How does a binder grip a patch of greasy and aromatic side chains, mostly on helices, while also satisfying the charged and polar groups around it? That is the problem posed by this site on an ankyrin repeat domain-containing protein from an unclassified Wolbachia. Our binder is a nanobody.

The target sequence, possibly a single domain of the protein: MNRFVTPQYFYRLINFRDQSSESTLLHQAVISNNTDAIEALLKYGANPLLKNKEGNIPLDLAQGNAREALIQSMKDQAQSKKKKVLDVIV

The starting nanobody: QVQLQESGGGLEQAGDSLRLSCAASGLTSSIYAMGWFRQAPGKEREFVAYIFSPGGSTYYTNSVKGRFTISRDNAKNTVYLQMNSLKPEDTAVYYCARFDFYDYGGYPEYYDYWGQGTQVTVSS

Every structure and binding outcome here is computed rather than measured, and may be mistaken. Residues are numbered sequentially along each chain, not by an antibody scheme. Mutations are always in the binder, and each candidate is built on the best design so far and compared with it.

I31 in CDR1 rests against target Y44, and D112 in CDR3 against target V5. What should we expect from I31M with D112E?

Prediction: Binding is likely impaired relative to the start. No reliable pose emerges to explain why, and we cannot tell which of the two longer side chains is responsible.

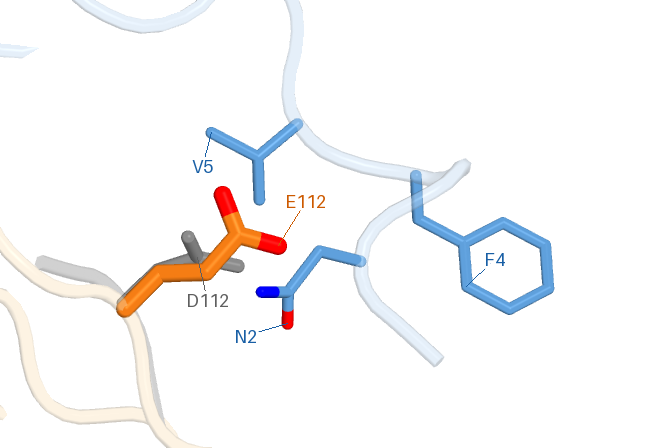
D112E laid onto the earlier design's pose near target N2, F4 and V5, with the old side chain gray, the new one orange and target residues blue. Dashes in these pictures mark polar contacts in a single prediction; the text follows the consensus of the predictions, so the two can differ.

Y102 in CDR3 only grazes target Y44, while D112 lies against target V5. Does a candidate with Y102N and D112E bind more tightly?

Prediction: No, modelled binding is weaker, and the pose is uncertain. Suspicion falls on D112E, which both losses share, but it has not been tested alone.

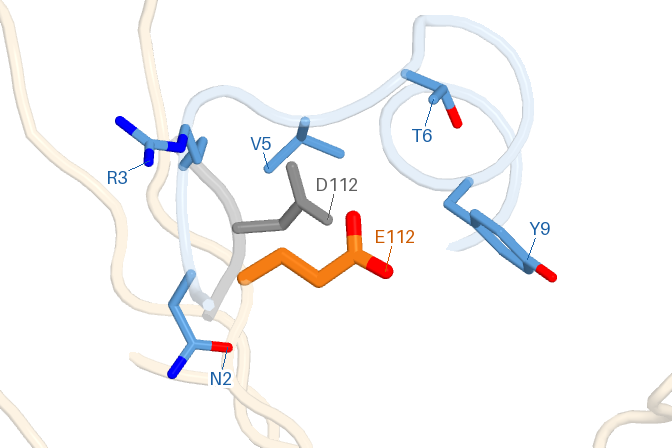
D112E beside target N2, R3, V5, T6 and Y9.

In CDR2, P54 sits on target D36 and A40, and T58 brushes target L25 and Q28. What is the consequence of P54I with T58I?

Prediction: Reduced binding is expected. There is no dependable pose to inspect. Proline's rigid ring may help shape this loop, though either mutation could be the cause.

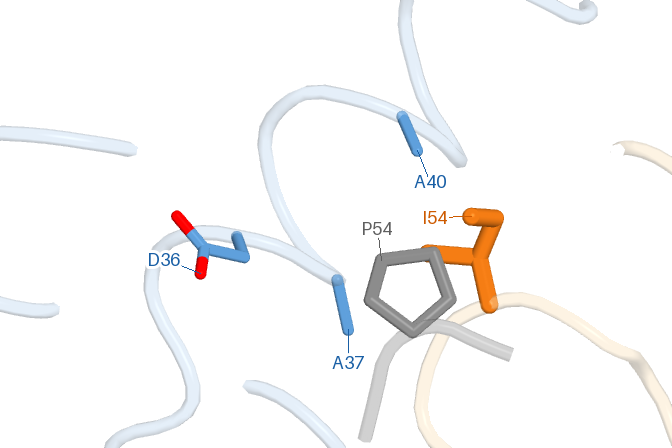
P54I beside target D36, A37 and A40.

Y110 in CDR3 leans on target V5 and F10. Does Y110F, which removes only a hydroxyl, bind less well?

Prediction: Yes, it is computed to bind less well than the start. The model cannot place this candidate with confidence, so the contacts offer no explanation.

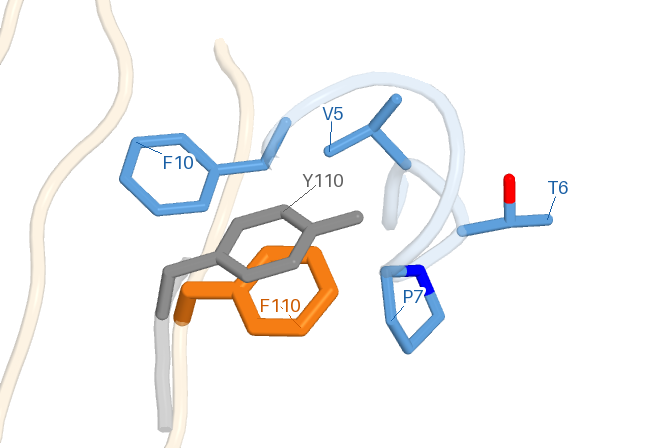
Y110F among target V5, T6, P7 and F10.

F101 in CDR3 nestles among target F10, I14 and Y44, and Y110 meets target V5 and F10. If you try F101L with Y110R, what do you anticipate?

Prediction: A decline in expected binding, so we still hold the starting design. The pose is unresolved, but losing two aromatic rings and bringing a charge to a hydrophobic patch is plausibly costly.

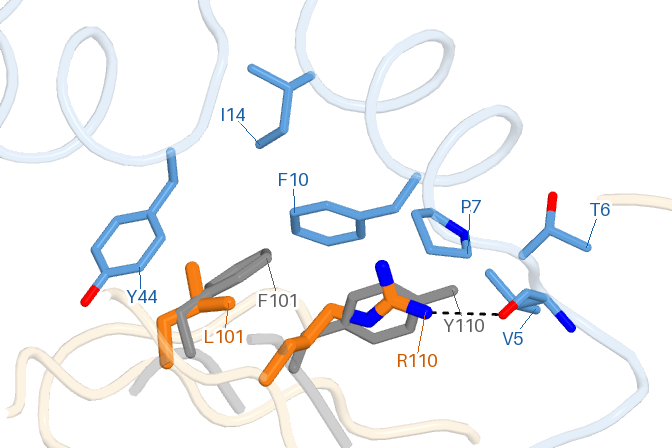
F101L and Y110R with target V5, P7, F10, I14 and Y44.

S57 in CDR2 scarcely reaches target L25 and Q28. How should S57F compare with the best design so far?

Prediction: Binding is likely improved, and S57F is carried forward. The new ring lies across target Q28, A29 and S32. Elsewhere, binder P54 picks up target A37, and binder N62 gains a hydrogen bond to target Q19. Phenylalanine probably covers a stretch of helix that serine is too small to bury; even polar residues offer carbon atoms for a ring to rest on.

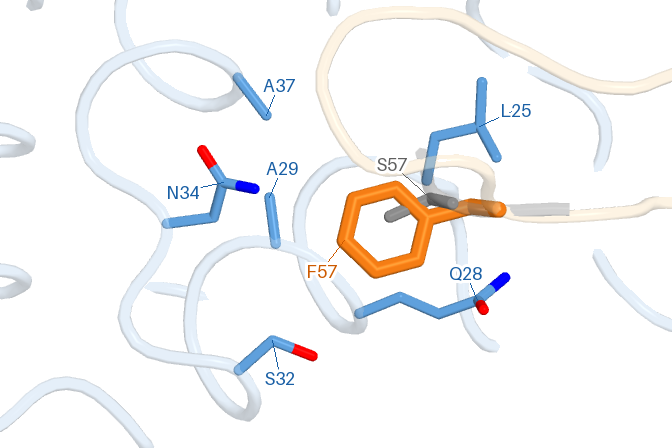
S57F with target L25, Q28, A29, S32, N34 and A37.

P54 now contacts target D36, A37 and A40. In this model Y110 touches target R3, P7 and F10, and hydrogen-bonds to R3 through both backbone and side chain. Does P54D with Y110I tighten binding?

Prediction: No, computed binding is far weaker, with no trustworthy pose. An aspartate may be repelled by target D36, and isoleucine cannot reproduce the flat face of a ring. Either or both could matter.

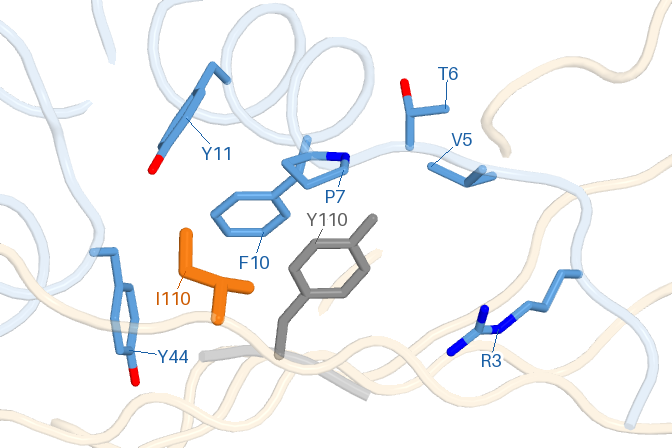
Y110I with target R3, V5, P7, F10, Y11 and Y44.

G55 in CDR2 makes only glancing contact with target N34. What does G55F do to binding?

Prediction: Greatly reduced binding is expected, and the model settles on no clear arrangement. Glycine permits backbone angles that other residues resist, so the turn may need it, or there may be no room for a ring.

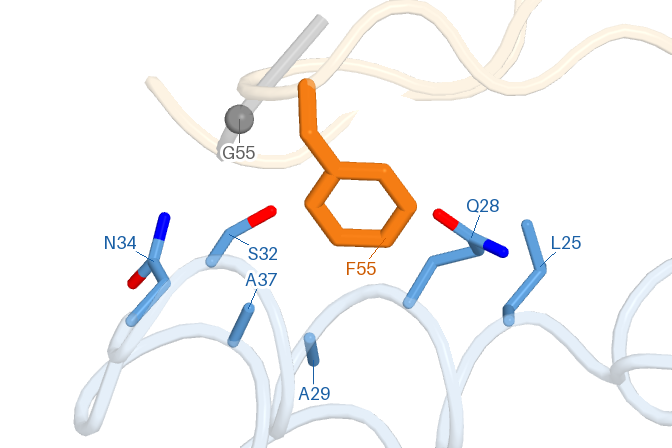
G55F near target L25, Q28, A29, S32, N34 and A37.

Y50 in CDR2 presses on target L13 and L25 and hydrogen-bonds to the L13 backbone. D112 now forms a salt bridge with target R3 and a hydrogen bond to the backbone of target F4. Does Y50P with D112E bind less well?

Prediction: Yes, less well in the model. P50 keeps only the L13 packing, and E112 rests on target V5 without either polar link. Binder W114 gains target Y9, but binder F52, Y59 and F99 lose their packing against target I14, R17 and V5, respectively. The lost polar bonds probably contribute, though we cannot divide the cost between the mutations.

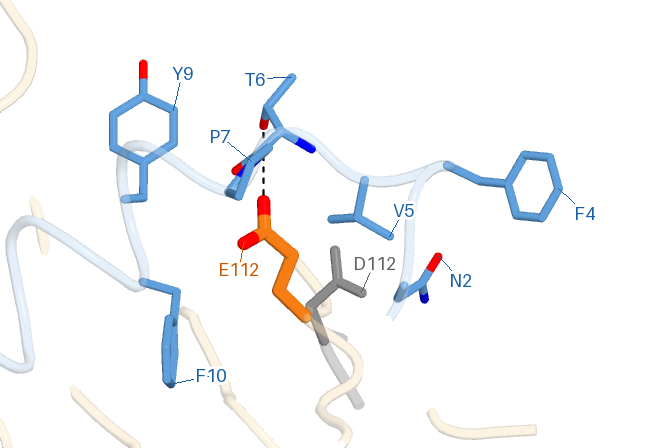
D112E with target N2, F4, V5, T6, P7, Y9 and F10.

A33 in CDR1 has no lasting contact with the target. What would you anticipate from A33D?

Prediction: A steep decline in computed binding. No pose is reliable, but this position lies near target L13, and a carboxylate there would probably give up water without finding a charged partner.

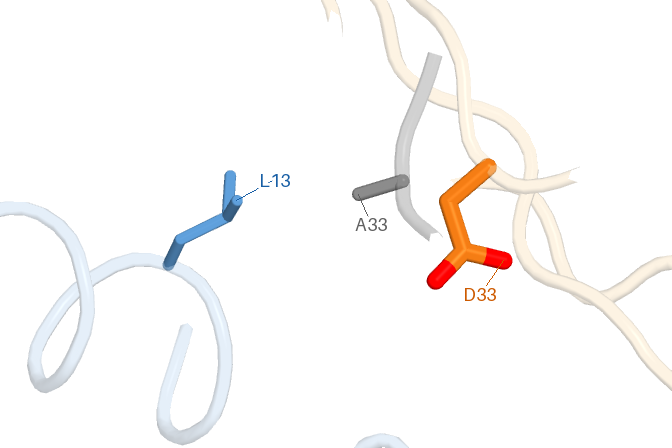
A33D laid onto the earlier design's pose near target L13.

F99 in CDR3 sits against target V5 and L13. Where should F99M stand relative to the best design so far?

Prediction: Binding is likely comparable, and F99 stays. Methionine meets target F10 instead, and binder Y113 gains target R3, while binder F52, Y59 and F101 lose packing against target I14, R17 and F10, respectively. A flexible hydrophobic side chain seems able to stand in for the ring, at no net profit.

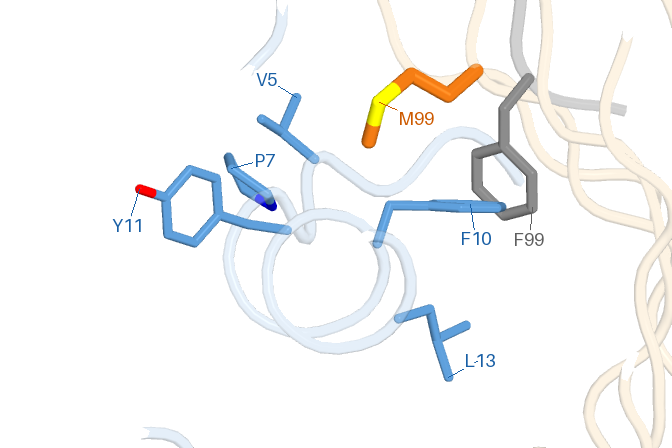
F99M among target V5, P7, F10, Y11 and L13.

Y110 still touches target R3, P7 and F10, with hydrogen bonds to R3. Does Y110F, made this time on the design carrying F57, bind more tightly?

Prediction: Yes, modelled binding is tighter, and Y110F is kept. The ring holds target P7 and F10 and gives up the hydrogen bonds, while binder D112 gains one to the backbone of target V5. Recall that this very mutation fares worse on the starting design. Perhaps the binder sits a little differently with F57, in a way that suits a purely nonpolar ring, but the contacts do not settle the matter.

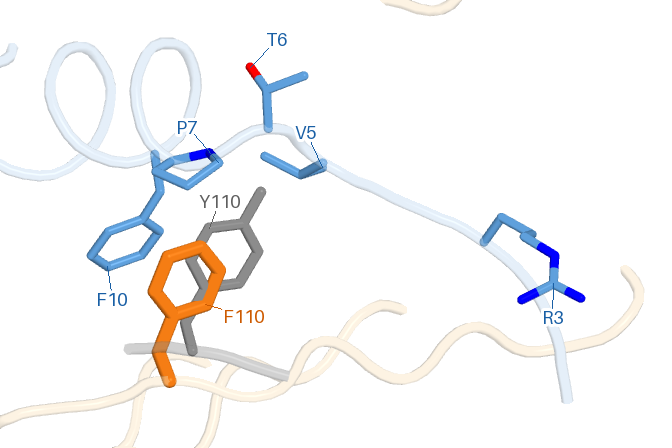
Y110F with target R3, V5, T6, P7 and F10.

Y59 in CDR2 lies along target F16, R17 and D18 and hydrogen-bonds to the R17 backbone, while Y111 in CDR3 has no consistent target contact. What follows from Y59K with Y111Q?

Prediction: Greatly enhanced binding is expected, and both mutations are carried forward. K59 runs past target F16, T24 and L25, forms a salt bridge with target D18, and hydrogen-bonds to target Q28 and the S23 backbone. Q111 merely skims target N2, and binder Y113 loses target M1. Lysine seems well matched here, with a carbon chain for the greasy surface and a charged tip for the oxygens beyond it. The contacts point to K59, but no candidate separates it from Q111.

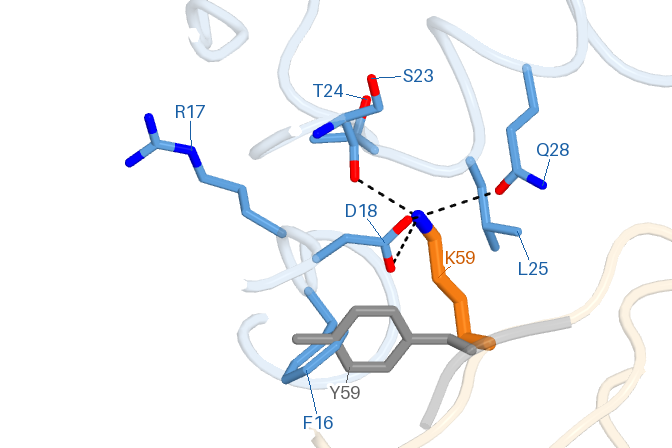
Y59K with target F16, R17, D18, S23, T24, L25 and Q28.

Y102 now uses its backbone to hydrogen-bond to target Y44. Does Y102L bind less well?

Prediction: No, it is computed to bind about as well, and Y102 is retained. Leucine makes the same bond, while binder F101 gains target I14 and binder F57 loses target N34. A bond made by the backbone can presumably survive this change of side chain.

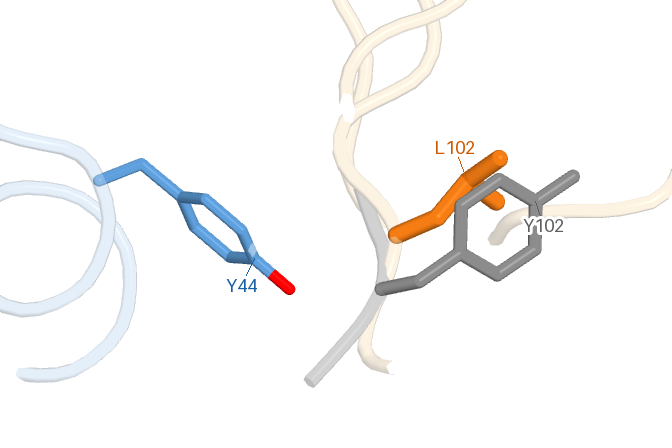
Y102L beside target Y44.

A33 still makes no persistent contact with the target. If you try A33F, what do you anticipate?

Prediction: Essentially no change in expected binding, so alanine stays. The ring reaches target F10, L13, I14 and L25, and the backbone of binder F47 gains a hydrogen bond to target Y9. These greasy surroundings may explain why phenylalanine is tolerated where aspartate is not. Why the added contacts bring no gain is unclear.

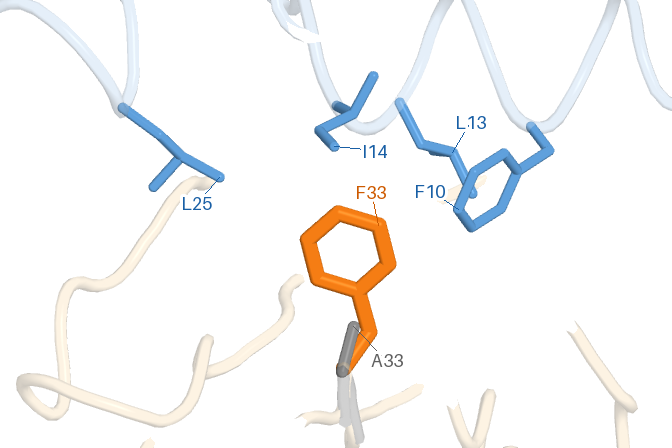
A33F among target F10, L13, I14 and L25.

Y107 in CDR3 lies against target K84. What outcome should we expect from Y107F?

Prediction: Binding is likely comparable, and the mutation is not adopted. Phenylalanine keeps the contact with K84, which suggests that the hydroxyl adds little.

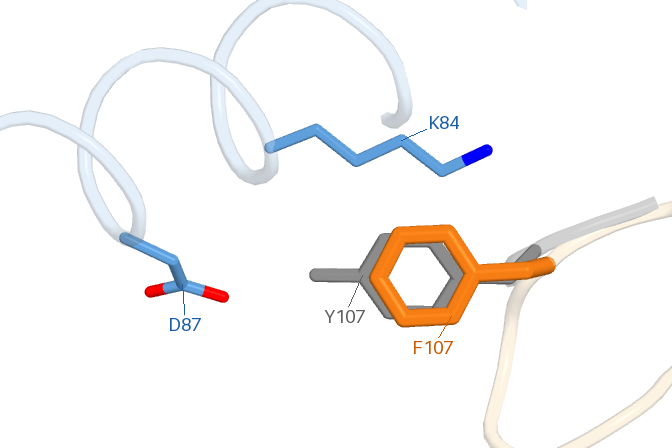
Y107F beside target K84 and D87.

The best design overall carries S57F, Y59K, Y110F and Y111Q. It is predicted to bind far better than the start, and its interface is modelled with confidence.

Its sequence: QVQLQESGGGLEQAGDSLRLSCAASGLTSSIYAMGWFRQAPGKEREFVAYIFSPGGFTKYTNSVKGRFTISRDNAKNTVYLQMNSLKPEDTAVYYCARFDFYDYGGYPEFQDYWGQGTQVTVSS

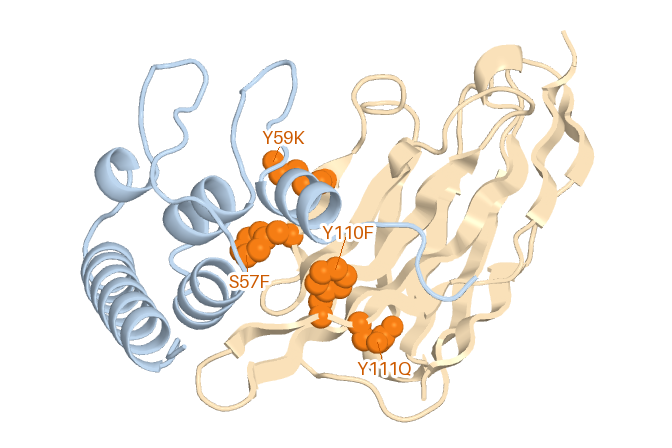
The whole final complex, with the target pale blue, the binder pale orange and the side chains that differ from the start as orange spheres.

So what does this target want from a binder? The predictions favor a broad hydrophobic, largely aromatic core. Binder F99, F101 and F110 gather around target F10, while binder Y50 and F52 share target L25, with Y50 also bonding to the backbone of target L13. Framework residues F37, F47 and W114, untested by mutation, extend the cover over target V5, L13 and F16. Methionine can serve at binder position 99, and phenylalanine is preferred to tyrosine at 110 only in the design that already has F57, whose ring covers the target helix from Q28 to S32.

Around that core, the predictions favor complementary charges: binder K59, introduced together with Q111, joins K65 at target D18, while binder D103 pairs with target K43 and binder D112 with target R3. There is some latitude in the binder, since leucine at 102 and phenylalanine at 33 or 107 change little.

The predictions argue against an acid at binder position 33 and a bulky ring in place of G55. On the less direct evidence of paired mutations, they also favor keeping Y50, P54, F101 and the short aspartate at 112, and keeping position 110 aromatic.